The surface this binder covered was a broad, mostly hydrophobic face of β-strands, bordered by loops carrying charged and polar side chains. It belongs to an acyloxyacyl hydrolase from the PVC group of bacteria, and the sequence may represent just one domain. All structures and binding outcomes here were predicted by a model rather than measured.

Target sequence: MRVDAGGGLYFGVGAGPQGGTLTEPDQYNAVVDLGYMFYSKEWTRVEFDLGAGVTWLGSNEHKDAVYAFSIIPALRLYFWNTASFRTYVMAAAGPTYLTESYLGNMELGGYFAFNDFVGVGVRFGEEEKWNATLGWRHISNAGLFRPNRGFDVPVYFLLGKKL

Starting binder, a 91-residue minibinder: DDEELIEAFFEFLMEAVDDDPDDDDDDDDDDDDEEFAELLKAFILFLHVLFGAAAKAKGDEEVSPETKKKLIKAMIELFKALIELIPIDLN

Predicted structure:
Amino acid sequence: MRVDAGGGLYFGVGAGPQGGTLTEPDQYNAVVDLGYMFYSKEWTRVEFDLGAGVTWLGSNEHKDAVYAFSIIPALRLYFWNTASFRTYVMAAAGPTYLTESYLGNMELGGYFAFNDFVGVGVRFGEEEKWNATLGWRHISNAGLFRPNRGFDVPVYFLLGKKL
Amino acid sequence: DDEELIEAFFEFLMEAVDDDPDDDDDDDDDDDDEEFAELLKAFILFLHVLFGAAAKAKGDEEVSPETKKKLIKAMIELFKALIELIPIDLN
């Protein structure tokens, strides 16, 4: 299979509290993402990307790791462009398979989920090959099944590079 | 109101990808742009339905059968748009 022009790698890391109260959350989660963007096209000021990736999720509760395998379409809306960088908002969501239906104290009603992301970022560097996004990653079944105590990673950093 | 902000954002996204009639004078030469615009619209609709359903399900509630149908339909339409635009060569 050949994918034109859009080849790229991305790497993400994130962490943060979930649930409970502000001072005593139910758990803390961490995530590491690695993936490949095999399609990318921009039209007007909107970019569509399609990638596939592997996600590791961990929590300080129950210690079992969750791996997620995703195909994630994403949209970037560019709203402030200069000669040196372009700034965007990003939203993404895609089908995802989970190796465990729970992360710490949070449980999903099955192994299918959506891997969601929203954030703000910049595209920069020579030939705009780098991009960096700060945002929020969320994995849940969107209410298709019970239970739906999804997994939250409220501070998430995504770094991408065109190849 | 948070729901109004979400609605306004996705409406703005939809308008940003809407077709410009004056730019379509030579449609035969720009068929990829029309198919790509339709992909963008399908994806924006999918995100809108998905984020709306996720917001409703935060209380560990199952969404209504109507919302489930809308989400599944949006996923199917997105998949159709992707197949028509992105070449998948498994041969």

The binder's second helix lay across the strands. Its Phe36, Leu39, Leu40 and Phe43 gathered around target Phe48, while its Phe46, Leu47 and Leu50 covered target Ala91 to Ala93 and Phe114. The first helix reached target Leu77 and Val89, and the third helix and the loop before it met the target loop from Gly143 to Arg149. Each mutant was compared with the parent sequence, meaning the best design up to that point.

The first mutant combined A37M and K68R, and was predicted to be neutral. Binder Met37 rested on target Trp43 as alanine had. Binder Arg68 stayed against target Leu144 but moved its hydrogen bond from that residue's backbone to that of target Gly143. The first helix gained some packing while the binder loop lost hydrogen bonds, perhaps an even trade. Neither mutation was kept.

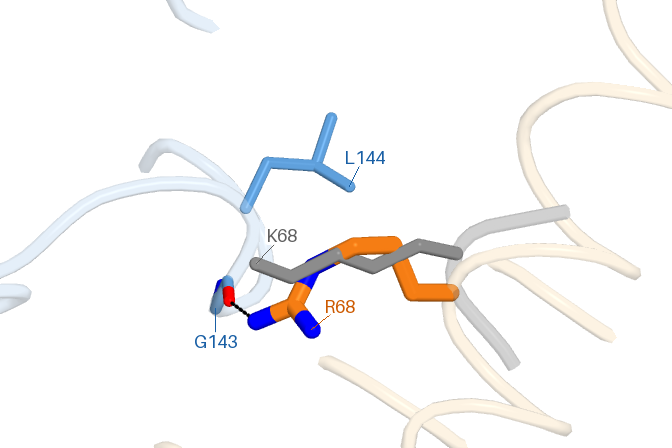
K68R beside target Gly143 and Leu144, with the old side chain in gray, the new one in orange and target residues in blue. In every panel, a dashed line is a polar contact in that particular model; the discussion ignores those that don't recur across predictions.

With E62S, predicted binding was unchanged. Glu62 in the binder loop had formed a salt bridge with target Arg146, whereas serine made no lasting contact. The bridge was probably worth little, as is common for charge pairs exposed to water. The parent sequence stayed.

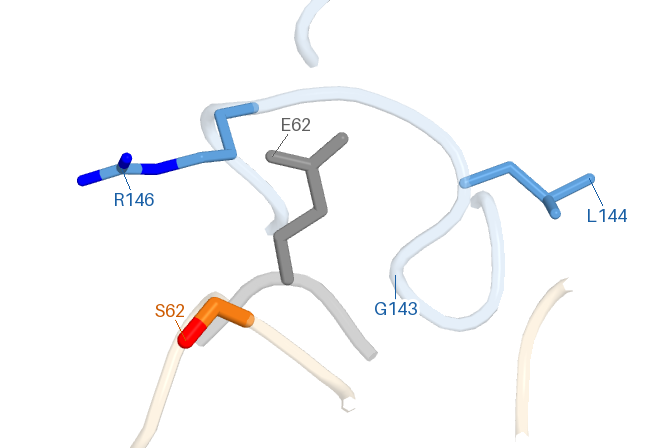
E62S with target Gly143, Leu144 and Arg146.

A16L with E62D was predicted to be tolerated, without benefit. Leu16 in the first helix reached target Arg45 and Val46, where alanine had only grazed the arginine, and binder Asp62 preserved the bridge to target Arg146. Hydrogen bonds to the backbone of target Gly143 and Leu144 disappeared, possibly offsetting the new packing, and the pair was dropped.

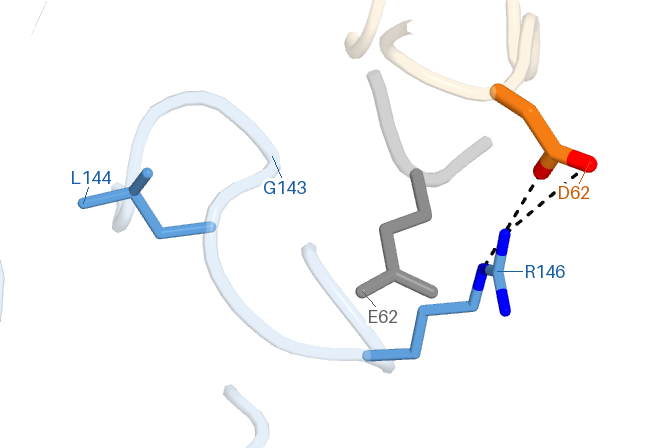
E62D near target Gly143, Leu144 and Arg146.

P21E came out ahead in the prediction. Pro21 in the first helix had made no consistent contact, but glutamate lay against target Trp43. Nearby, binder Asp19 gained a salt bridge with target Arg45, and binder Asp20 a hydrogen bond to the backbone of target Thr44. Proline lacks the amide hydrogen that a helix uses, so removing it may have let this whole stretch settle against the target loop. This mutant became the parent sequence.

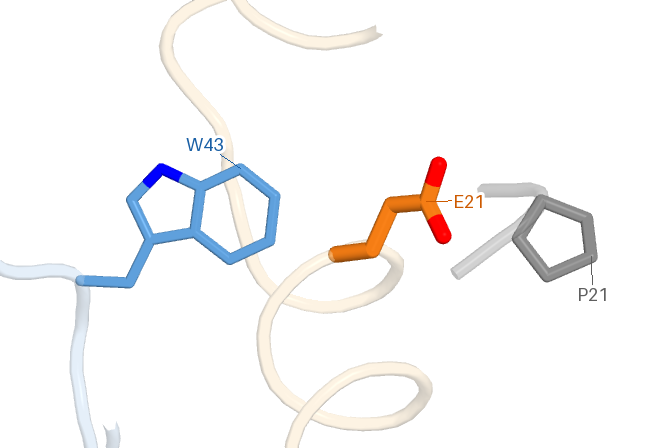
P21E beside target Trp43, with the old binder laid onto the new pose.

L40Y together with E61Y was predicted to be severely damaging, and the binder could no longer be placed reliably. Leu40 in the second helix had sat against target Trp43, while Glu61 in the binder loop had only brushed target Gly143. Crowding by the larger tyrosine at position 40 is a plausible cause, but neither mutation was tested alone. Both were discarded.

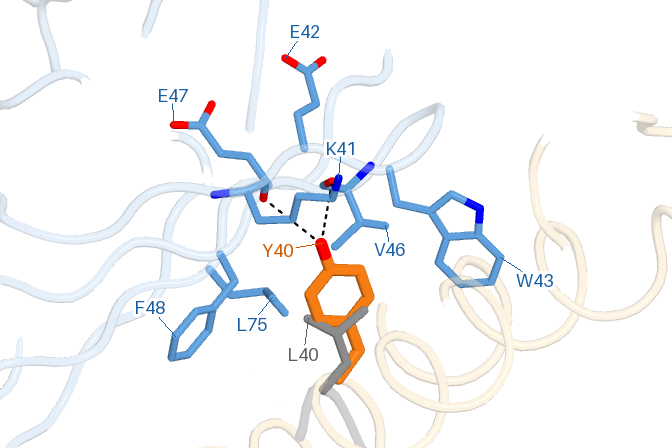
L40Y among target Lys41, Trp43, Val46, Phe48 and Leu75.

Predicted binding improved with I44V and A54S, both in the second helix. Valine drew back from target Leu75, which isoleucine had pressed against. Serine came just within reach of target Asp116, Ser140 and Ala142, where alanine had made no regular contact. Elsewhere, binder Ala16, Asp32 and Leu40 picked up target Leu77, Met1 and Val46, respectively. The helices may have seated more comfortably, though the faint contacts at the mutated sites do not explain the gain. Both mutations were carried forward.

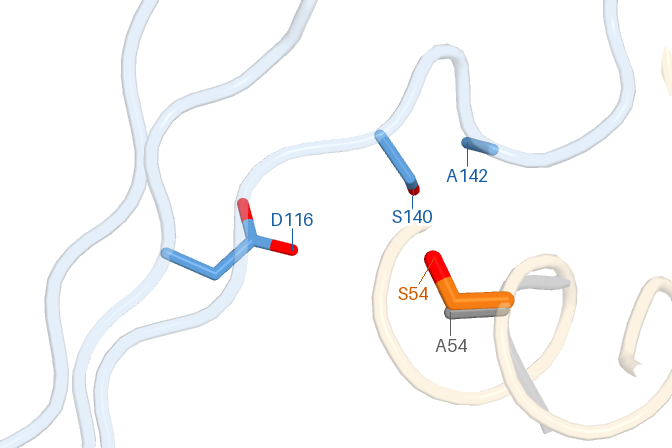
A54S with target Asp116, Ser140 and Ala142.

The mutant carrying F12I, D20N and F43W was expected to be a far weaker binder, and yielded no trustworthy bound structure. In the parent sequence, Phe12 had covered target Leu77, Asp20 had hydrogen-bonded to the target backbone from Thr44 to Val46, and Phe43 had nestled among target Phe48, Pro73, Ala74 and Leu75. Reduced packing, a weaker hydrogen bond acceptor or an oversized ring could each have contributed. None was retained.

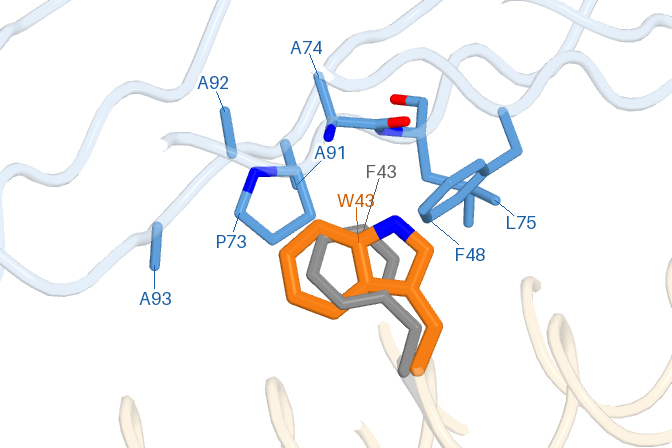
F43W among target Phe48, Pro73 to Leu75 and Ala91 to Ala93.

D33N was predicted to be neutral. Asp33 in the second helix had paired with target Lys41, and asparagine gave up that salt bridge for a glancing contact with target Trp43. This charge pair also seemed dispensable, and the parent sequence stood.

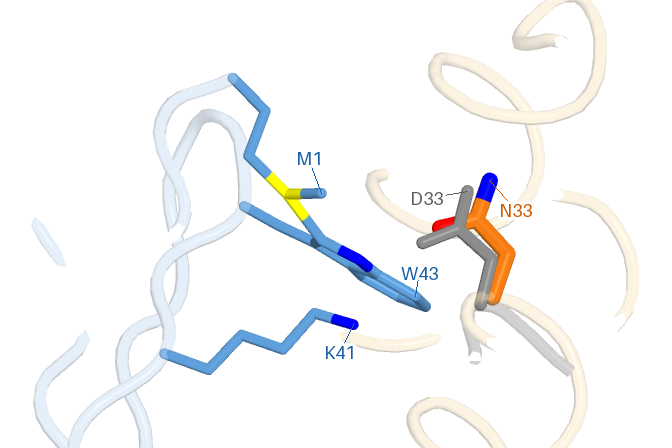
D33N with target Met1, Lys41 and Trp43.

F46Y left predicted binding unchanged. Binder Phe46 had touched target Ala93 and Phe114. Tyrosine stayed on the alanine and hydrogen-bonded to its backbone, but lost the aromatic neighbor. The new bond may only have repaid the lost packing and the cost of taking a hydroxyl out of water, and the mutation was not kept.

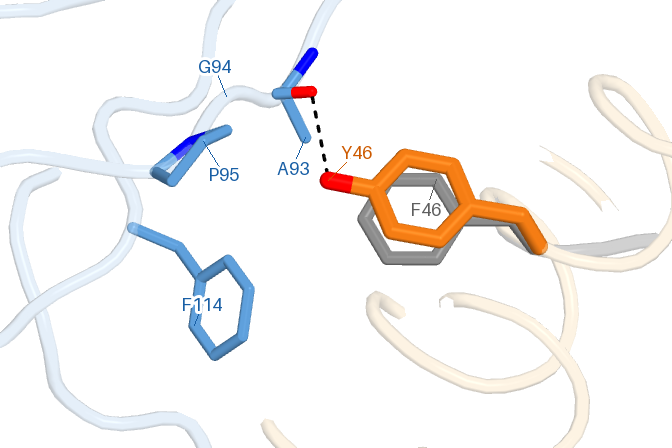
F46Y beside target Ala93, Gly94, Pro95 and Phe114.

Combining F43Y with F46Y came out level in the prediction. Binder Tyr43 retained the phenylalanine's contacts and added hydrogen bonds to the backbone of target Pro73 and Ala93, while binder Tyr46 behaved as before. Both sites apparently had room for a hydroxyl without profiting from it, so the phenylalanines remained.

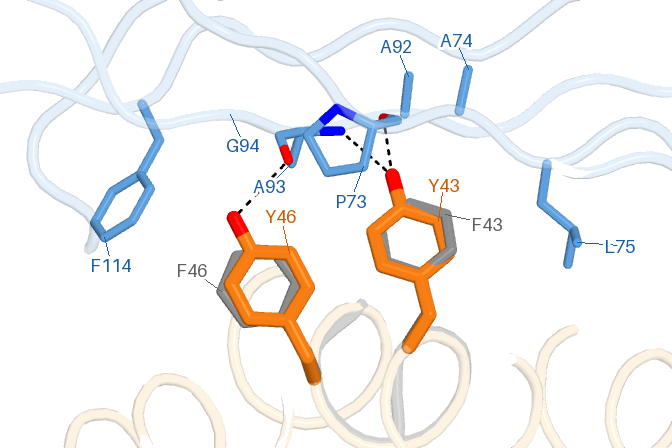
F43Y and F46Y with target Pro73 to Leu75, Ala93 and Phe114.

L47M, A53Y and K58E together were predicted to be deleterious. Binder Met47 still covered target Ala91 and Ala92 but lost Ala93, and binder Tyr53 lacked even alanine's slight contact with target Ala142. Binder Glu58 found a hydrogen bond to target His138, while its loop gained bonds to target Asn148 and lost packing against Pro147 and Arg149. Either a poorer fit over the alanines or the altered loop could be responsible. The parent sequence was retained.

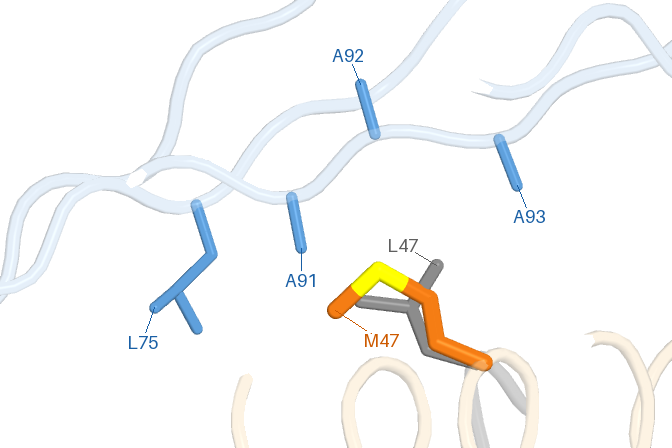
L47M with target Leu75, Ala91, Ala92 and Ala93.

Predicted binding was sharply reduced by F36D, K68Y and I86M. Binder Asp36 formed a salt bridge with target Lys41 and a hydrogen bond with target Trp43, but lost the phenylalanine's contact with target Phe48. Binder Tyr68 stayed on target Leu144 without lysine's hydrogen bond, and binder Met86 remained marginal, like the isoleucine it replaced. Binder Glu21, Asp32 and Asp33 also lost contacts. Putting a charge in place of a well-packed ring is the likeliest cause, although it was not isolated. The mutant was set aside.

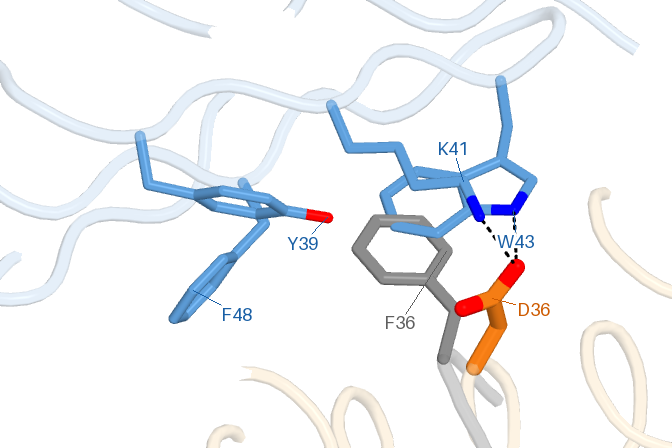
F36D among target Tyr39, Lys41, Trp43 and Phe48.

F12W, D24V and V63I were jointly predicted to be beneficial. In the first helix, Trp12 spread across target Leu77, Phe79 and Val89, where phenylalanine had reached only the leucine. Binder Val24 met target Trp43, which aspartate had not engaged. Ile63 in the binder loop stayed against target Gly143 but lost the backbone hydrogen bond. Broader hydrophobic coverage probably outweighed that loss, though no single mutation can take the credit. All three entered the parent sequence.

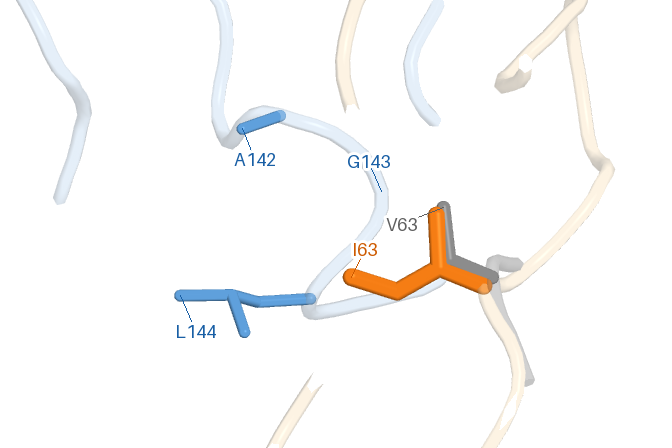
V63I beside target Ala142, Gly143 and Leu144.

D33N paired with A57S made no real difference to predicted binding. Binder Asn33 again gave up the bridge to target Lys41, while staying on target Trp43. Ser57 in the binder loop turned a light touch on target Asn148 into a hydrogen bond. Since D33N alone had been neutral earlier, this bond probably added little. Neither mutation was adopted.

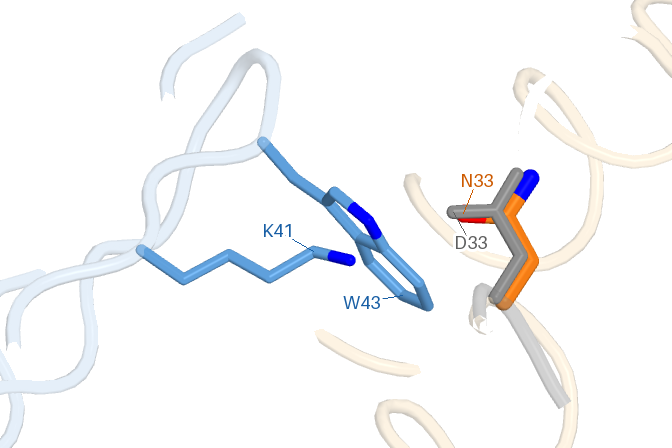
D33N with target Lys41 and Trp43.

D20E, E21L and V24I, all in the first helix, came out behind in the prediction. Binder Asp20 had hydrogen-bonded to the backbone of target Thr44, Arg45 and Val46. The longer glutamate kept the salt bridge to the arginine but exchanged that network for bonds to target Trp43 and Thr44. Binder Leu21 largely withdrew from target Trp43, while binder Ile24 stayed on it. Aspartate's shorter reach may suit this loop better, although binder Trp12 also lost target Phe79. The parent sequence stayed.

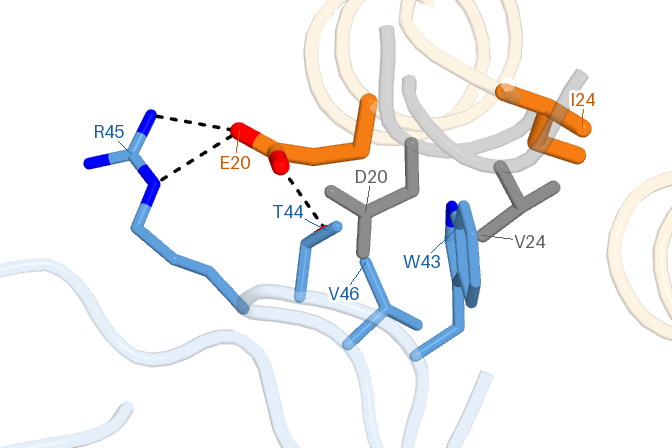
D20E and V24I with target Trp43, Thr44, Arg45 and Val46.

S54L with E62N was predicted to be tolerated, with no gain. Binder Leu54 made fuller contact than serine, lying against target Asp116, His138 and Ala142, but binder Phe51 lost its hold on that aspartate. Binder Asn62 remained against target Arg146 and added a hydrogen bond. One packing contact may simply have replaced another, and the pair was not kept.

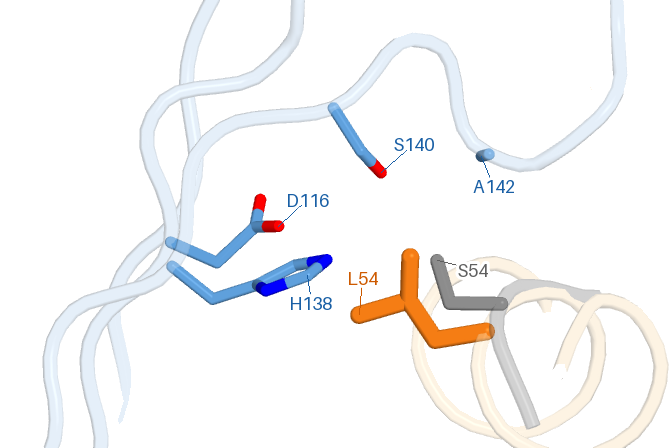
S54L among target Asp116, His138, Ser140 and Ala142.

The A37I mutant was expected to be a weaker binder. Isoleucine in the second helix touched target Trp43 just as alanine had, but the first helix lost contacts with target Phe79, Arg45 and the Thr44 backbone. Size alone is an unlikely explanation, since methionine had been tolerated here alongside K68R. Isoleucine's β-branching may have fitted poorly, or the site may have tightened once binder Glu21 and Val24 also met the tryptophan. Alanine was retained.

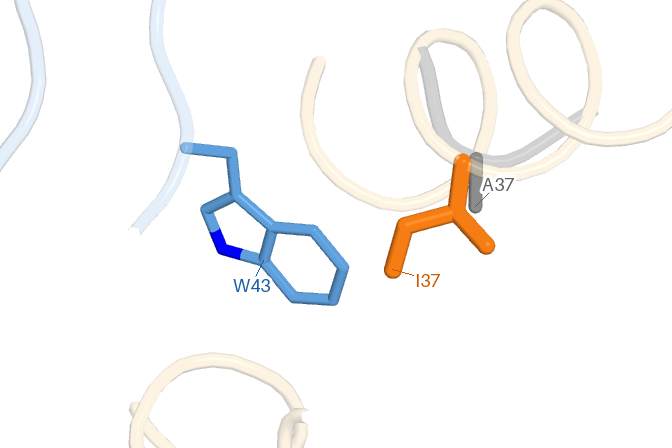
A37I beside target Trp43.

The best design overall therefore carried F12W, P21E, D24V, I44V, A54S and V63I. It came out far ahead of the starting binder in the prediction, with a confidently modelled interface.

Final sequence: DDEELIEAFFEWLMEAVDDDEDDVDDDDDDDDDEEFAELLKAFVLFLHVLFGASAKAKGDEEISPETKKKLIKAMIELFKALIELIPIDLN

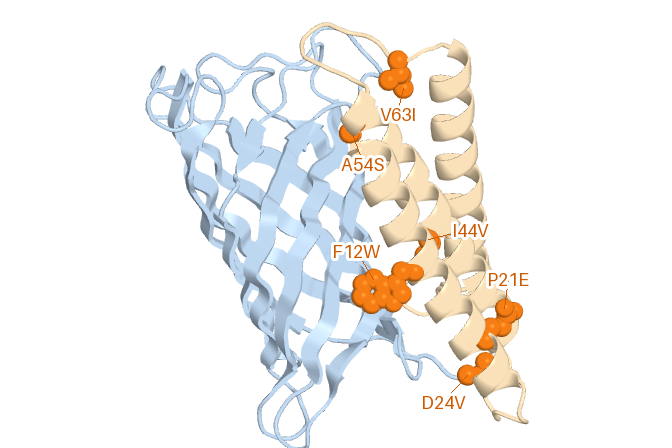
The whole final complex, with the target in pale blue, the binder in pale orange and side chains that differ from the start as orange spheres.

Against this target, the predictions favored broad hydrophobic coverage of the strands. Aromatics at binder positions 36, 43 and 46 and leucines at 39, 40, 47 and 50 carried the center, over target Phe48, Leu75, Ala91 to Ala93 and Phe114. Tyrosine was tolerated at 43 and 46. Favorable combinations placed a large aromatic at binder position 12, a smaller hydrophobic residue at 44 and serine at 54.

At the target's Trp43 to Val46 segment, the favored binder had aspartate at 20 to engage the backbone, glutamate in place of proline at 21, and compact valine and alanine at 24 and 37 against the tryptophan. Salt bridges from binder positions 33 and 62 appeared optional, and extra hydrogen bonds often brought no predicted gain. The predictions argued directly against isoleucine at binder position 37. With less certainty, since these mutations came in groups, they also argued against a charge at 36, much bulkier rings at 40 or 43, methionine at 47 and replacing the aspartate at 20.